# Reshaping a nanobody against Immunity protein 53

The surface this nanobody covers on Immunity protein 53, from Nocardioidaceae, is made mostly of beta strands, edged by a loop. Aromatic and aliphatic side chains lie exposed among polar ones, including several glutamates.

Target sequence (possibly one domain of the protein): MLNYLDLLMEWTQDWNGVGRPGPSARAQLGDANVEKPSAWLVLEGEDAAGQLTVWDSGECELEAYRVADGAVVMLEHRDLSTAEDLWSACQALVVACGGTTG

Starting nanobody: QVQLQESGGGLVQAGGSLRLSCAVSGSISGVRVFGWYRQAPGKQREFVASILRFGLLIYRDSVKGRFTISRDNAKNTVYLQMNSLKPEDTAVYYCNAKSLNAEDRNVLDDYWGQGTQVTVSS

Predicted starting complex, target first:
Amino acid sequence: MLNYLDLLMEWTQDWNGVGRPGPSARAQLGDANVEKPSAWLVLEGEDAAGQLTVWDSGECELEAYRVADGAVVMLEHRDLSTAEDLWSACQALVVACGGTTG
Amino acid sequence: QVQLQESGGGLVQAGGSLRLSCAVSGSISGVRVFGWYRQAPGKQREFVASILRFGLLIYRDSVKGRFTISRDNAKNTVYLQMNSLKPEDTAVYYCNAKSLNAEDRNVLDDYWGQGTQVTVSS
Repeated sequence: MLNYLDLLMEWTQDWNGVGRPGPSARAQLGDANVEKPSAWLVLEGEDAAGQLTVWDSGECELEAYRVADGAVVMLEHRDLSTAEDLWSACQALVVACGGTTG
Repeated sequence: QVQLQESGGGLVQAGGSLRLSCAVSGSISGVRVFGWYRQAPGKQREFVASILRFGLLIYRDSVKGRFTISRDNAKNTVYLQMNSLKPEDTAVYYCNAKSLNAEDRNVLDDYWGQGTQVTVSS
């Protein structure tokens, strides 16, 4: 059984565990005592910052904003089916926040 | 539809502090970002700070360390604490909300308050 919330926390630890250039990351689990538990990832880059929210249902939202003027640079909704779908969403947010995946 | 009403502006000496409040009402559930913008005479409106629904804070560089945006969900109020004010901070300050468009989930609509004047004397 996929646990998207744990996968997001694991991705964030892996991201922070390598001395790579790019946005700083932190993640947090939401309240476990709700009907639809969630977790979120915050990425802060020099020129943009954003967040990814995932629910245990596999619903996922990505949003990013430019620091200079507050403008929206990403707003996406995704339905995850695999761990690779979550990795792809995290990588998209890294790119939106001024990072590289490669 | 989101309604925003600012308060707390005024005249203050350089180095002083002010706290702006923004009372928020209406259809709040779709709001993704609350923010503060400012407009000085003869200049374009500029971004000051924003707070996302899960607490991510974004600041323009020139106010970082001096200004703090915060939100009280129980009171439906957004705050801007402004410390170490400079004459360059003189402007009308506007509260902003970015809310999901009902017809296109890839679009945020901007809602604006009427503004509150902040004047910082040297």

Residues are numbered sequentially along each chain, not by an antibody scheme. Every structure and binding outcome here is computed, and none has been measured. Each variant is built on the current lead, initially the starting nanobody, and compared with it.

## Leu100Asn/Arg105Thr

Together, these CDR3 replacements give a poorer predicted binder. Arg105 rests against the target's His77, whereas the shorter threonine only grazes Leu75. Asn100 loses leucine's faint contact with that same Leu75. Reduced reach may explain the result, and neither replacement is kept.

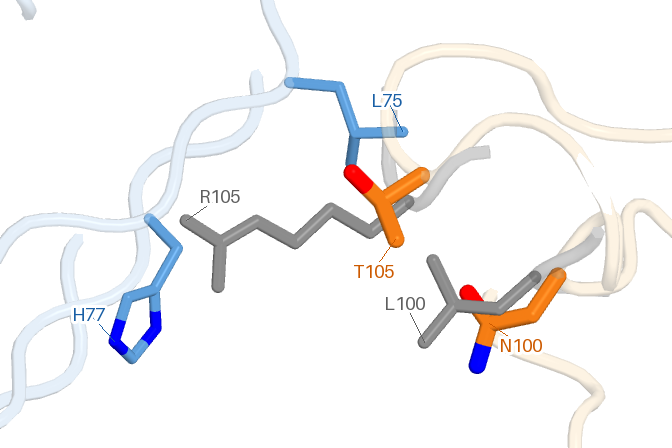
Leu100Asn/Arg105Thr near Leu75 and His77, with old side chains in gray, new ones in orange and target residues in blue. The close-ups each come from a single predicted structure, whose polar contacts are dashed; only those that persist from model to model count as bonds in the text.

## Leu52Glu/Tyr59Ser

Predicted affinity is far lower, and the lead stands. In CDR2, Leu52 lies against the target's Gln51 and Tyr65, while Tyr59 just brushes Val67. The variant cannot be placed reliably, but putting a carboxylate at a packed position on an acidic surface is a plausible cost.

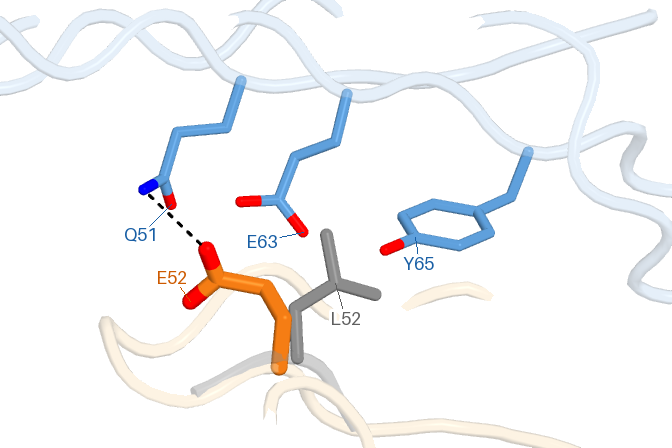
Leu52Glu beside the target's Gln51, Glu63 and Tyr65.

## Val33Leu/Leu52Lys

This variant is a much poorer predicted binder and is dropped, with no dependable bound structure. Val33 in CDR1 and Leu52 both normally pack on the target's Tyr65. A larger side chain at one and a charge at the other may disrupt that shared hydrophobic contact.

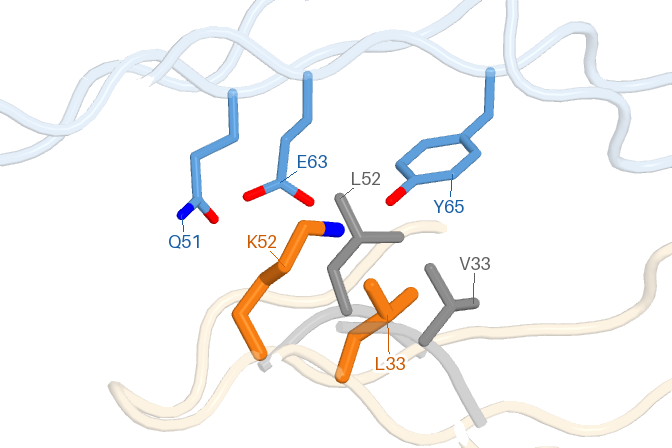
Val33Leu/Leu52Lys with the target's Gln51, Glu63 and Tyr65.

## Phe54Tyr

Adding a hydroxyl to this CDR2 ring raises predicted affinity. Tyrosine keeps phenylalanine's packing on the target's Trp40 and Thr53, adds packing on Gln51 and hydrogen-bonds to Thr53. A ring with a polar tip seems well matched to this partly aromatic, partly polar patch. Tyr54 joins the lead.

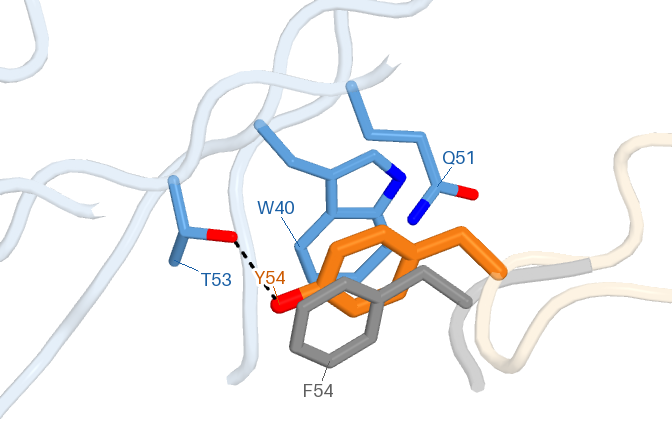
Phe54Tyr among the target's Trp40, Gln51 and Thr53.

## Tyr54His/Leu56Ile

This CDR2 pair lowers predicted affinity and is set aside. Histidine still hydrogen-bonds to the target's Thr53, but its smaller ring no longer packs against it. Ile56 keeps leucine's contacts with Val42 and Gln51 while losing Glu44, Ala49 and Gly50. The loop appears less snug, though either replacement could be responsible.

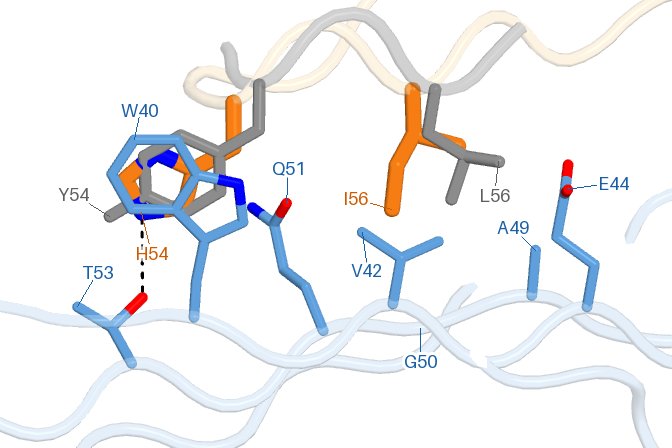
Tyr54His/Leu56Ile near the target's Trp40, Val42, Glu44, Gln51 and Thr53.

## Arg32Gly

The result is a far poorer predicted binder, so arginine stays. From CDR1, Arg32 forms salt bridges with the target's Glu61 and Glu63. Glycine offers neither charge nor packing surface and may loosen the loop, which could be why no convincing complex emerges.

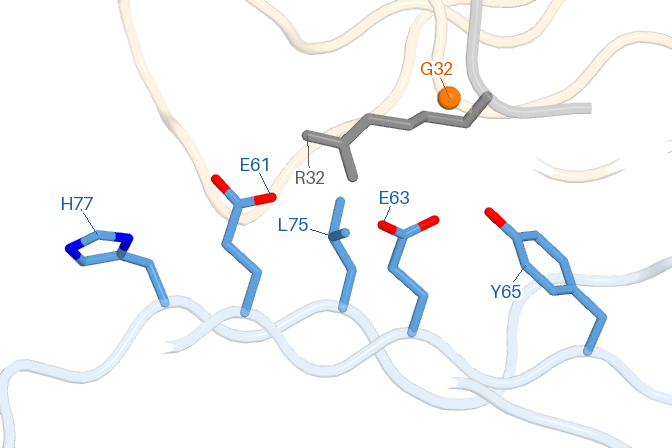
Arg32Gly near the target's Glu61, Glu63 and Tyr65.

## Leu56Ile/Lys98Met

Predicted affinity is higher, and both replacements enter the lead. With Tyr54 present, Ile56 retains the target's Val42, Glu44, Ala49 and Gln51, giving up only Gly50. In CDR3, Lys98 skims Gly70 and Val72, while the uncharged methionine skims just Gly70.

These local changes explain little. The benefit may be indirect, since Tyr54 gains a backbone hydrogen bond with Gln51 and Arg32 now packs on Glu63.

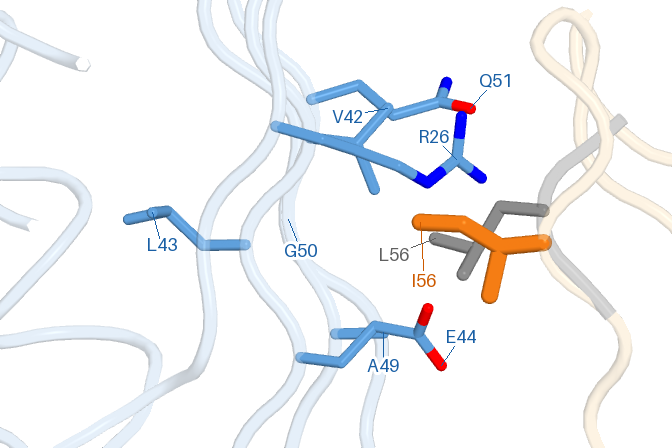
Leu56Ile with the target's Val42, Glu44, Ala49, Gly50 and Gln51.

## Asn106Ser

Predicted affinity is essentially unchanged. Asn106 in CDR3 only brushes the target's Leu75, Glu76 and His77, and serine brushes Leu75 alone. Such light contacts probably contribute little here. The lead keeps asparagine.

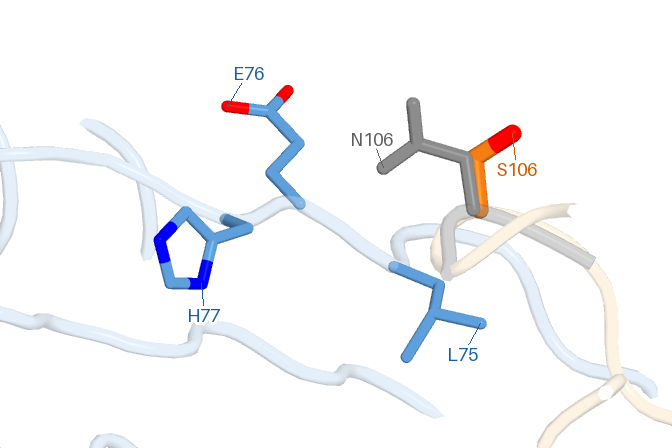
Asn106Ser beside the target's Leu75, Glu76 and His77.

## Val33Ile

A little extra bulk in CDR1 makes a poorer predicted binder. Isoleucine meets the target's Tyr65 just as valine does, but the binder's Ile56 loses touch with Gln51. The added carbon may nudge the interface out of position, and valine is retained.

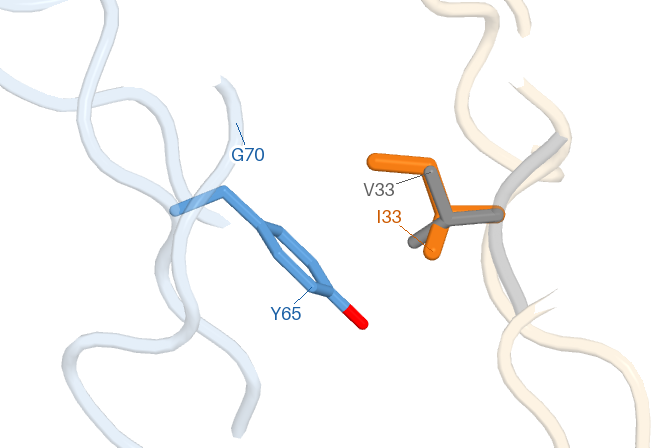
Val33Ile near the target's Tyr65 and Gly70.

## Phe34Tyr/Leu108Phe

This variant is a better predicted binder and becomes the current lead. Position 34 in CDR1 makes no lasting target contact with either ring. In CDR3, Leu108 covers the target's Val72 and Leu75, and the broader phenylalanine also reaches Tyr65.

The binder's Met98 settles onto Val72, although Arg32 loses its Glu63 salt bridge and Ile56 its Gln51 contact. Fuller hydrophobic packing is a likely explanation, but an indirect contribution from Tyr34 cannot be excluded.

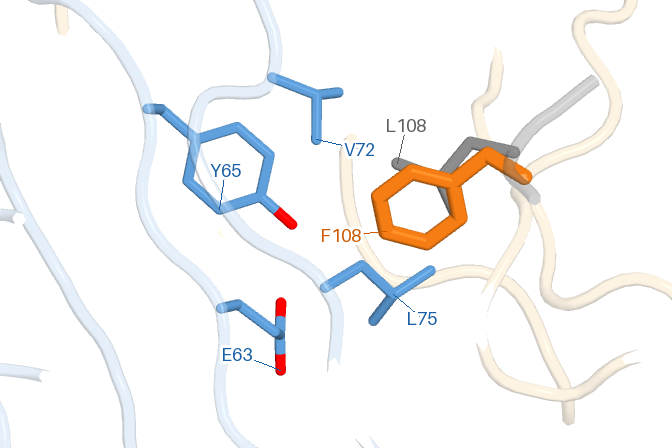
Leu108Phe among the target's Tyr65, Val72 and Leu75.

## Arg32Met

Predicted affinity falls, and the lead is unchanged. Methionine preserves packing on the target's Glu63 and adds Leu75, but cannot form arginine's salt bridge with Glu61. The binder's Arg53 also loses its bridge to Glu61, and Phe108 slips off Tyr65. A long neutral side chain appears to replace only part of what arginine supplies.

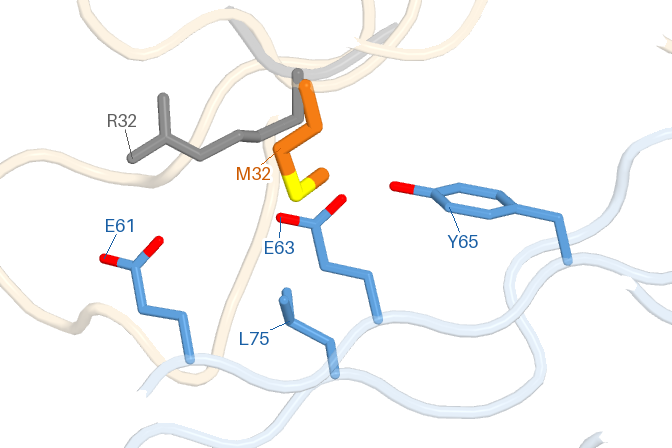
Arg32Met with the target's Glu61, Glu63, Tyr65 and Leu75.

## Arg32Tyr/Phe108Tyr

The two tyrosines make a much poorer predicted binder and are discarded. One removes the charge facing the target's Glu61, and the other adds a hydroxyl to the ring that covers Tyr65, Val72 and Leu75. Either could hurt, and the modelled complex is too uncertain to say which does.

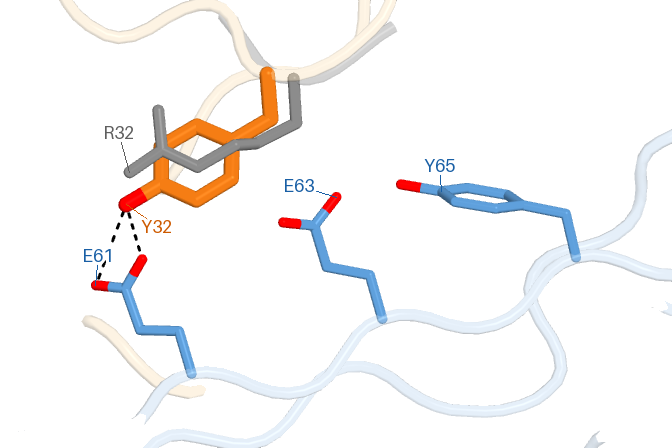
Arg32Tyr near the target's Glu61, Glu63 and Tyr65.

## Tyr54Phe/Ile56Tyr

Predicted affinity drops sharply, so neither replacement is kept. Phe54 leaves the target's Trp40 for Val42 and Gly50, losing the hydrogen bonds with Thr53 and Gln51. Tyr56 trades Val42 for Val67, and the binder's Leu52 loses Gln51. The bulky new ring may displace CDR2, and salt bridges gained by Arg32 and Arg53 with Glu63 do not compensate.

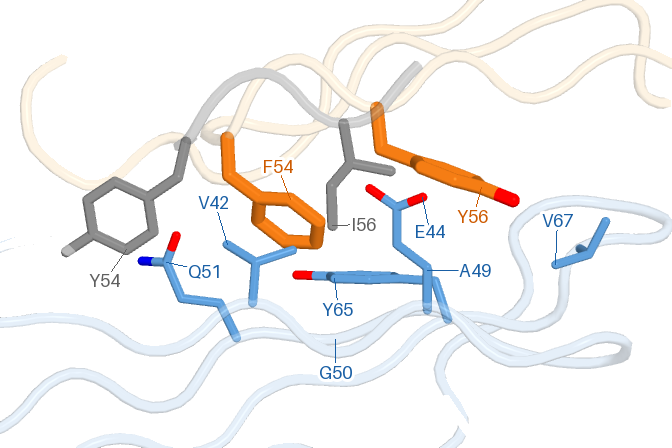
Tyr54Phe/Ile56Tyr near the target's Val42, Glu44, Gly50, Gln51 and Val67.

## Tyr54Phe/Phe108Leu

Restoring these two starting residues gives a far poorer predicted binder, and the lead holds. Phe54 stays on the target's Trp40 and Gln51 but lacks the hydrogen bond to Thr53, while Leu108 falls short of Tyr65.

The binder's Met98 also leaves Val72, and Asn106 loses a hydrogen bond that it makes to the His77 backbone in the current lead. These losses apparently outweigh new arginine contacts with Glu63 and Thr53.

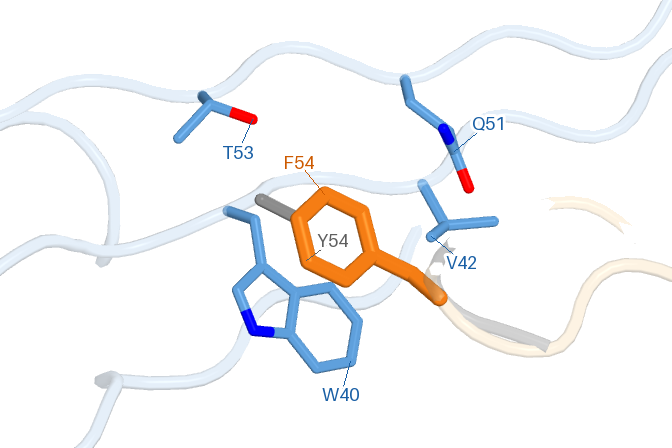
Tyr54Phe with the target's Trp40, Val42, Gln51 and Thr53.

## Leu52Asn/Asn106Gly

Predicted affinity is much lower, and the variant is dropped. Asparagine puts a polar amide where Leu52 packs on the target's Gln51 and Tyr65, and glycine removes the side chain that bonds to the His77 backbone. With no trustworthy binding geometry, the effects cannot be separated.

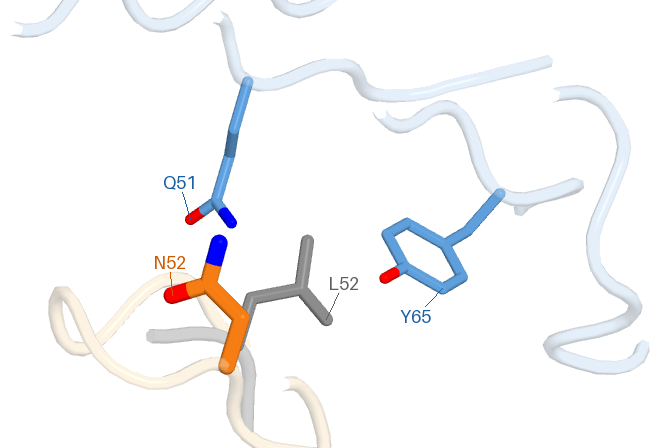
Leu52Asn near the target's Gln51 and Tyr65, with the variant laid onto the current lead's pose.

## Leu52Met/Gly55Phe

This CDR2 pair is also a far poorer predicted binder and is not kept. Methionine stays hydrophobic but lacks leucine's branching, while phenylalanine adds a large ring where Gly55 just grazes the target's Gln51. Crowding or backbone strain is possible, but there is no reliable complex to inspect.

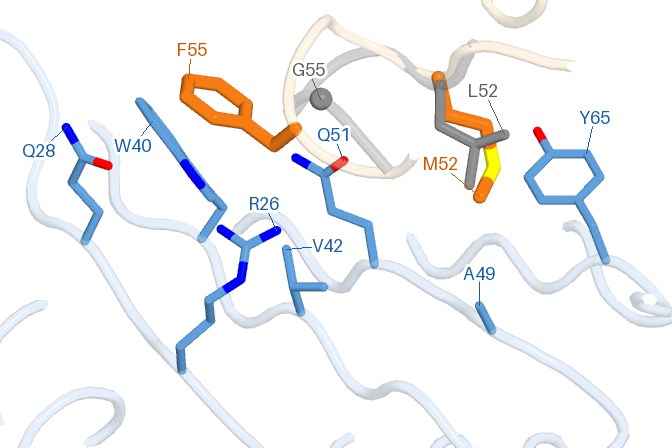
Leu52Met/Gly55Phe near the target's Trp40, Val42, Gln51 and Tyr65.

## Ile56Leu/Phe108Thr

Predicted affinity is far below that of the lead, which stays. Leu56 keeps isoleucine's contacts and regains the target's Gly50, but the small, polar Thr108 loses Tyr65 and hardly reaches Val72 or Leu75. The binder's Met98 comes off Val72, and Tyr54 loses its backbone bond with Gln51. Uncovering the hydrophobic patch seems the likelier cause, though it is not tested alone.

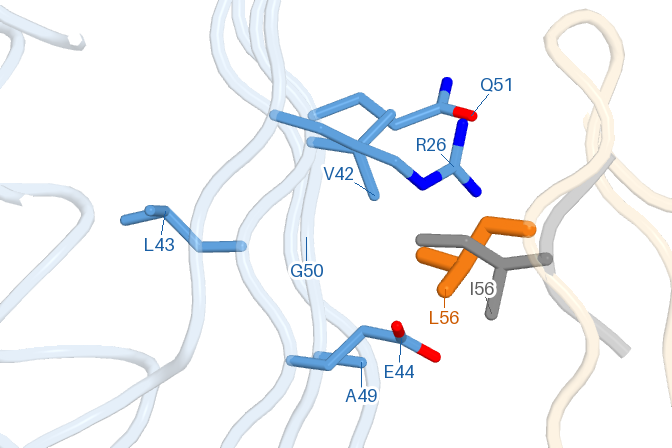
Ile56Leu with the target's Val42, Glu44, Ala49, Gly50 and Gln51.

## Val107Thr

This CDR3 replacement leaves predicted affinity about the same. Valine and threonine are similar in shape and both only skim the target's Leu75, so the added polarity probably has little to disturb. Valine remains.

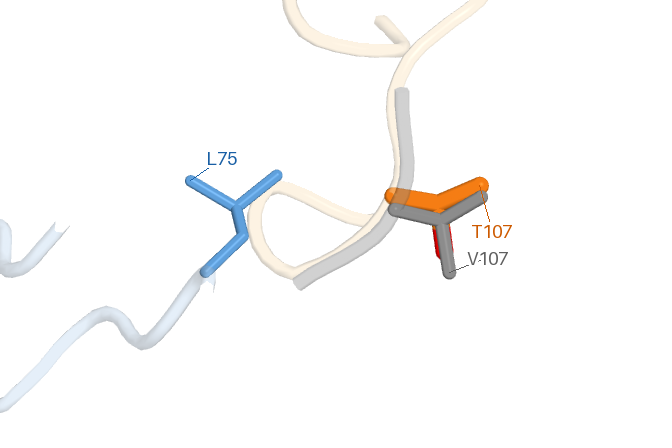
Val107Thr beside the target's Leu75.

## What this target wants from a binder

The best design carries Phe34Tyr/Phe54Tyr/Leu56Ile/Lys98Met/Leu108Phe. It is a far better predicted binder than the starting nanobody, and its interface is modelled with confidence.

Final sequence: QVQLQESGGGLVQAGGSLRLSCAVSGSISGVRVYGWYRQAPGKQREFVASILRYGILIYRDSVKGRFTISRDNAKNTVYLQMNSLKPEDTAVYYCNAMSLNAEDRNVFDDYWGQGTQVTVSS

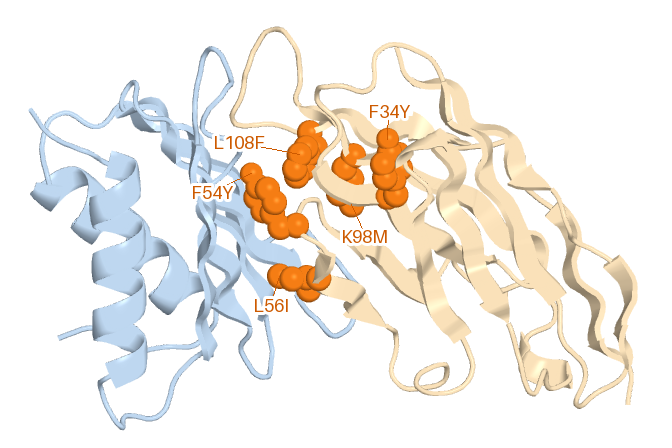
The final complex, with the target in pale blue, the binder in pale orange and side chains that differ from the start as orange spheres.

The predictions favor positive charge facing the target's glutamates. Arg32 has the most direct support, while Arg53, never varied, also pairs with Glu61. Arg105 bridges to Glu59 and rests on His77.

In CDR2, they favor tyrosine at 54, packing on the target's Trp40 and hydrogen-bonding to Thr53, and a branched aliphatic residue at 56 over Val42 and Ala49. Around the target's Tyr65, they favor compact Val33, Leu52 and the broad nonpolar ring of Phe108, which also covers Val72 and Leu75. Framework Phe47, along with Ile58 and Met98, holds the target's adjoining loop. Position 107 tolerates threonine, and position 106 tolerates serine in an earlier lead.

The predictions argue against removing the charge at 32 or enlarging 33. With less certainty, because these replacements come in pairs, they also argue against replacing Leu52, placing rings at 55 or 56, and making 108 smaller or more polar.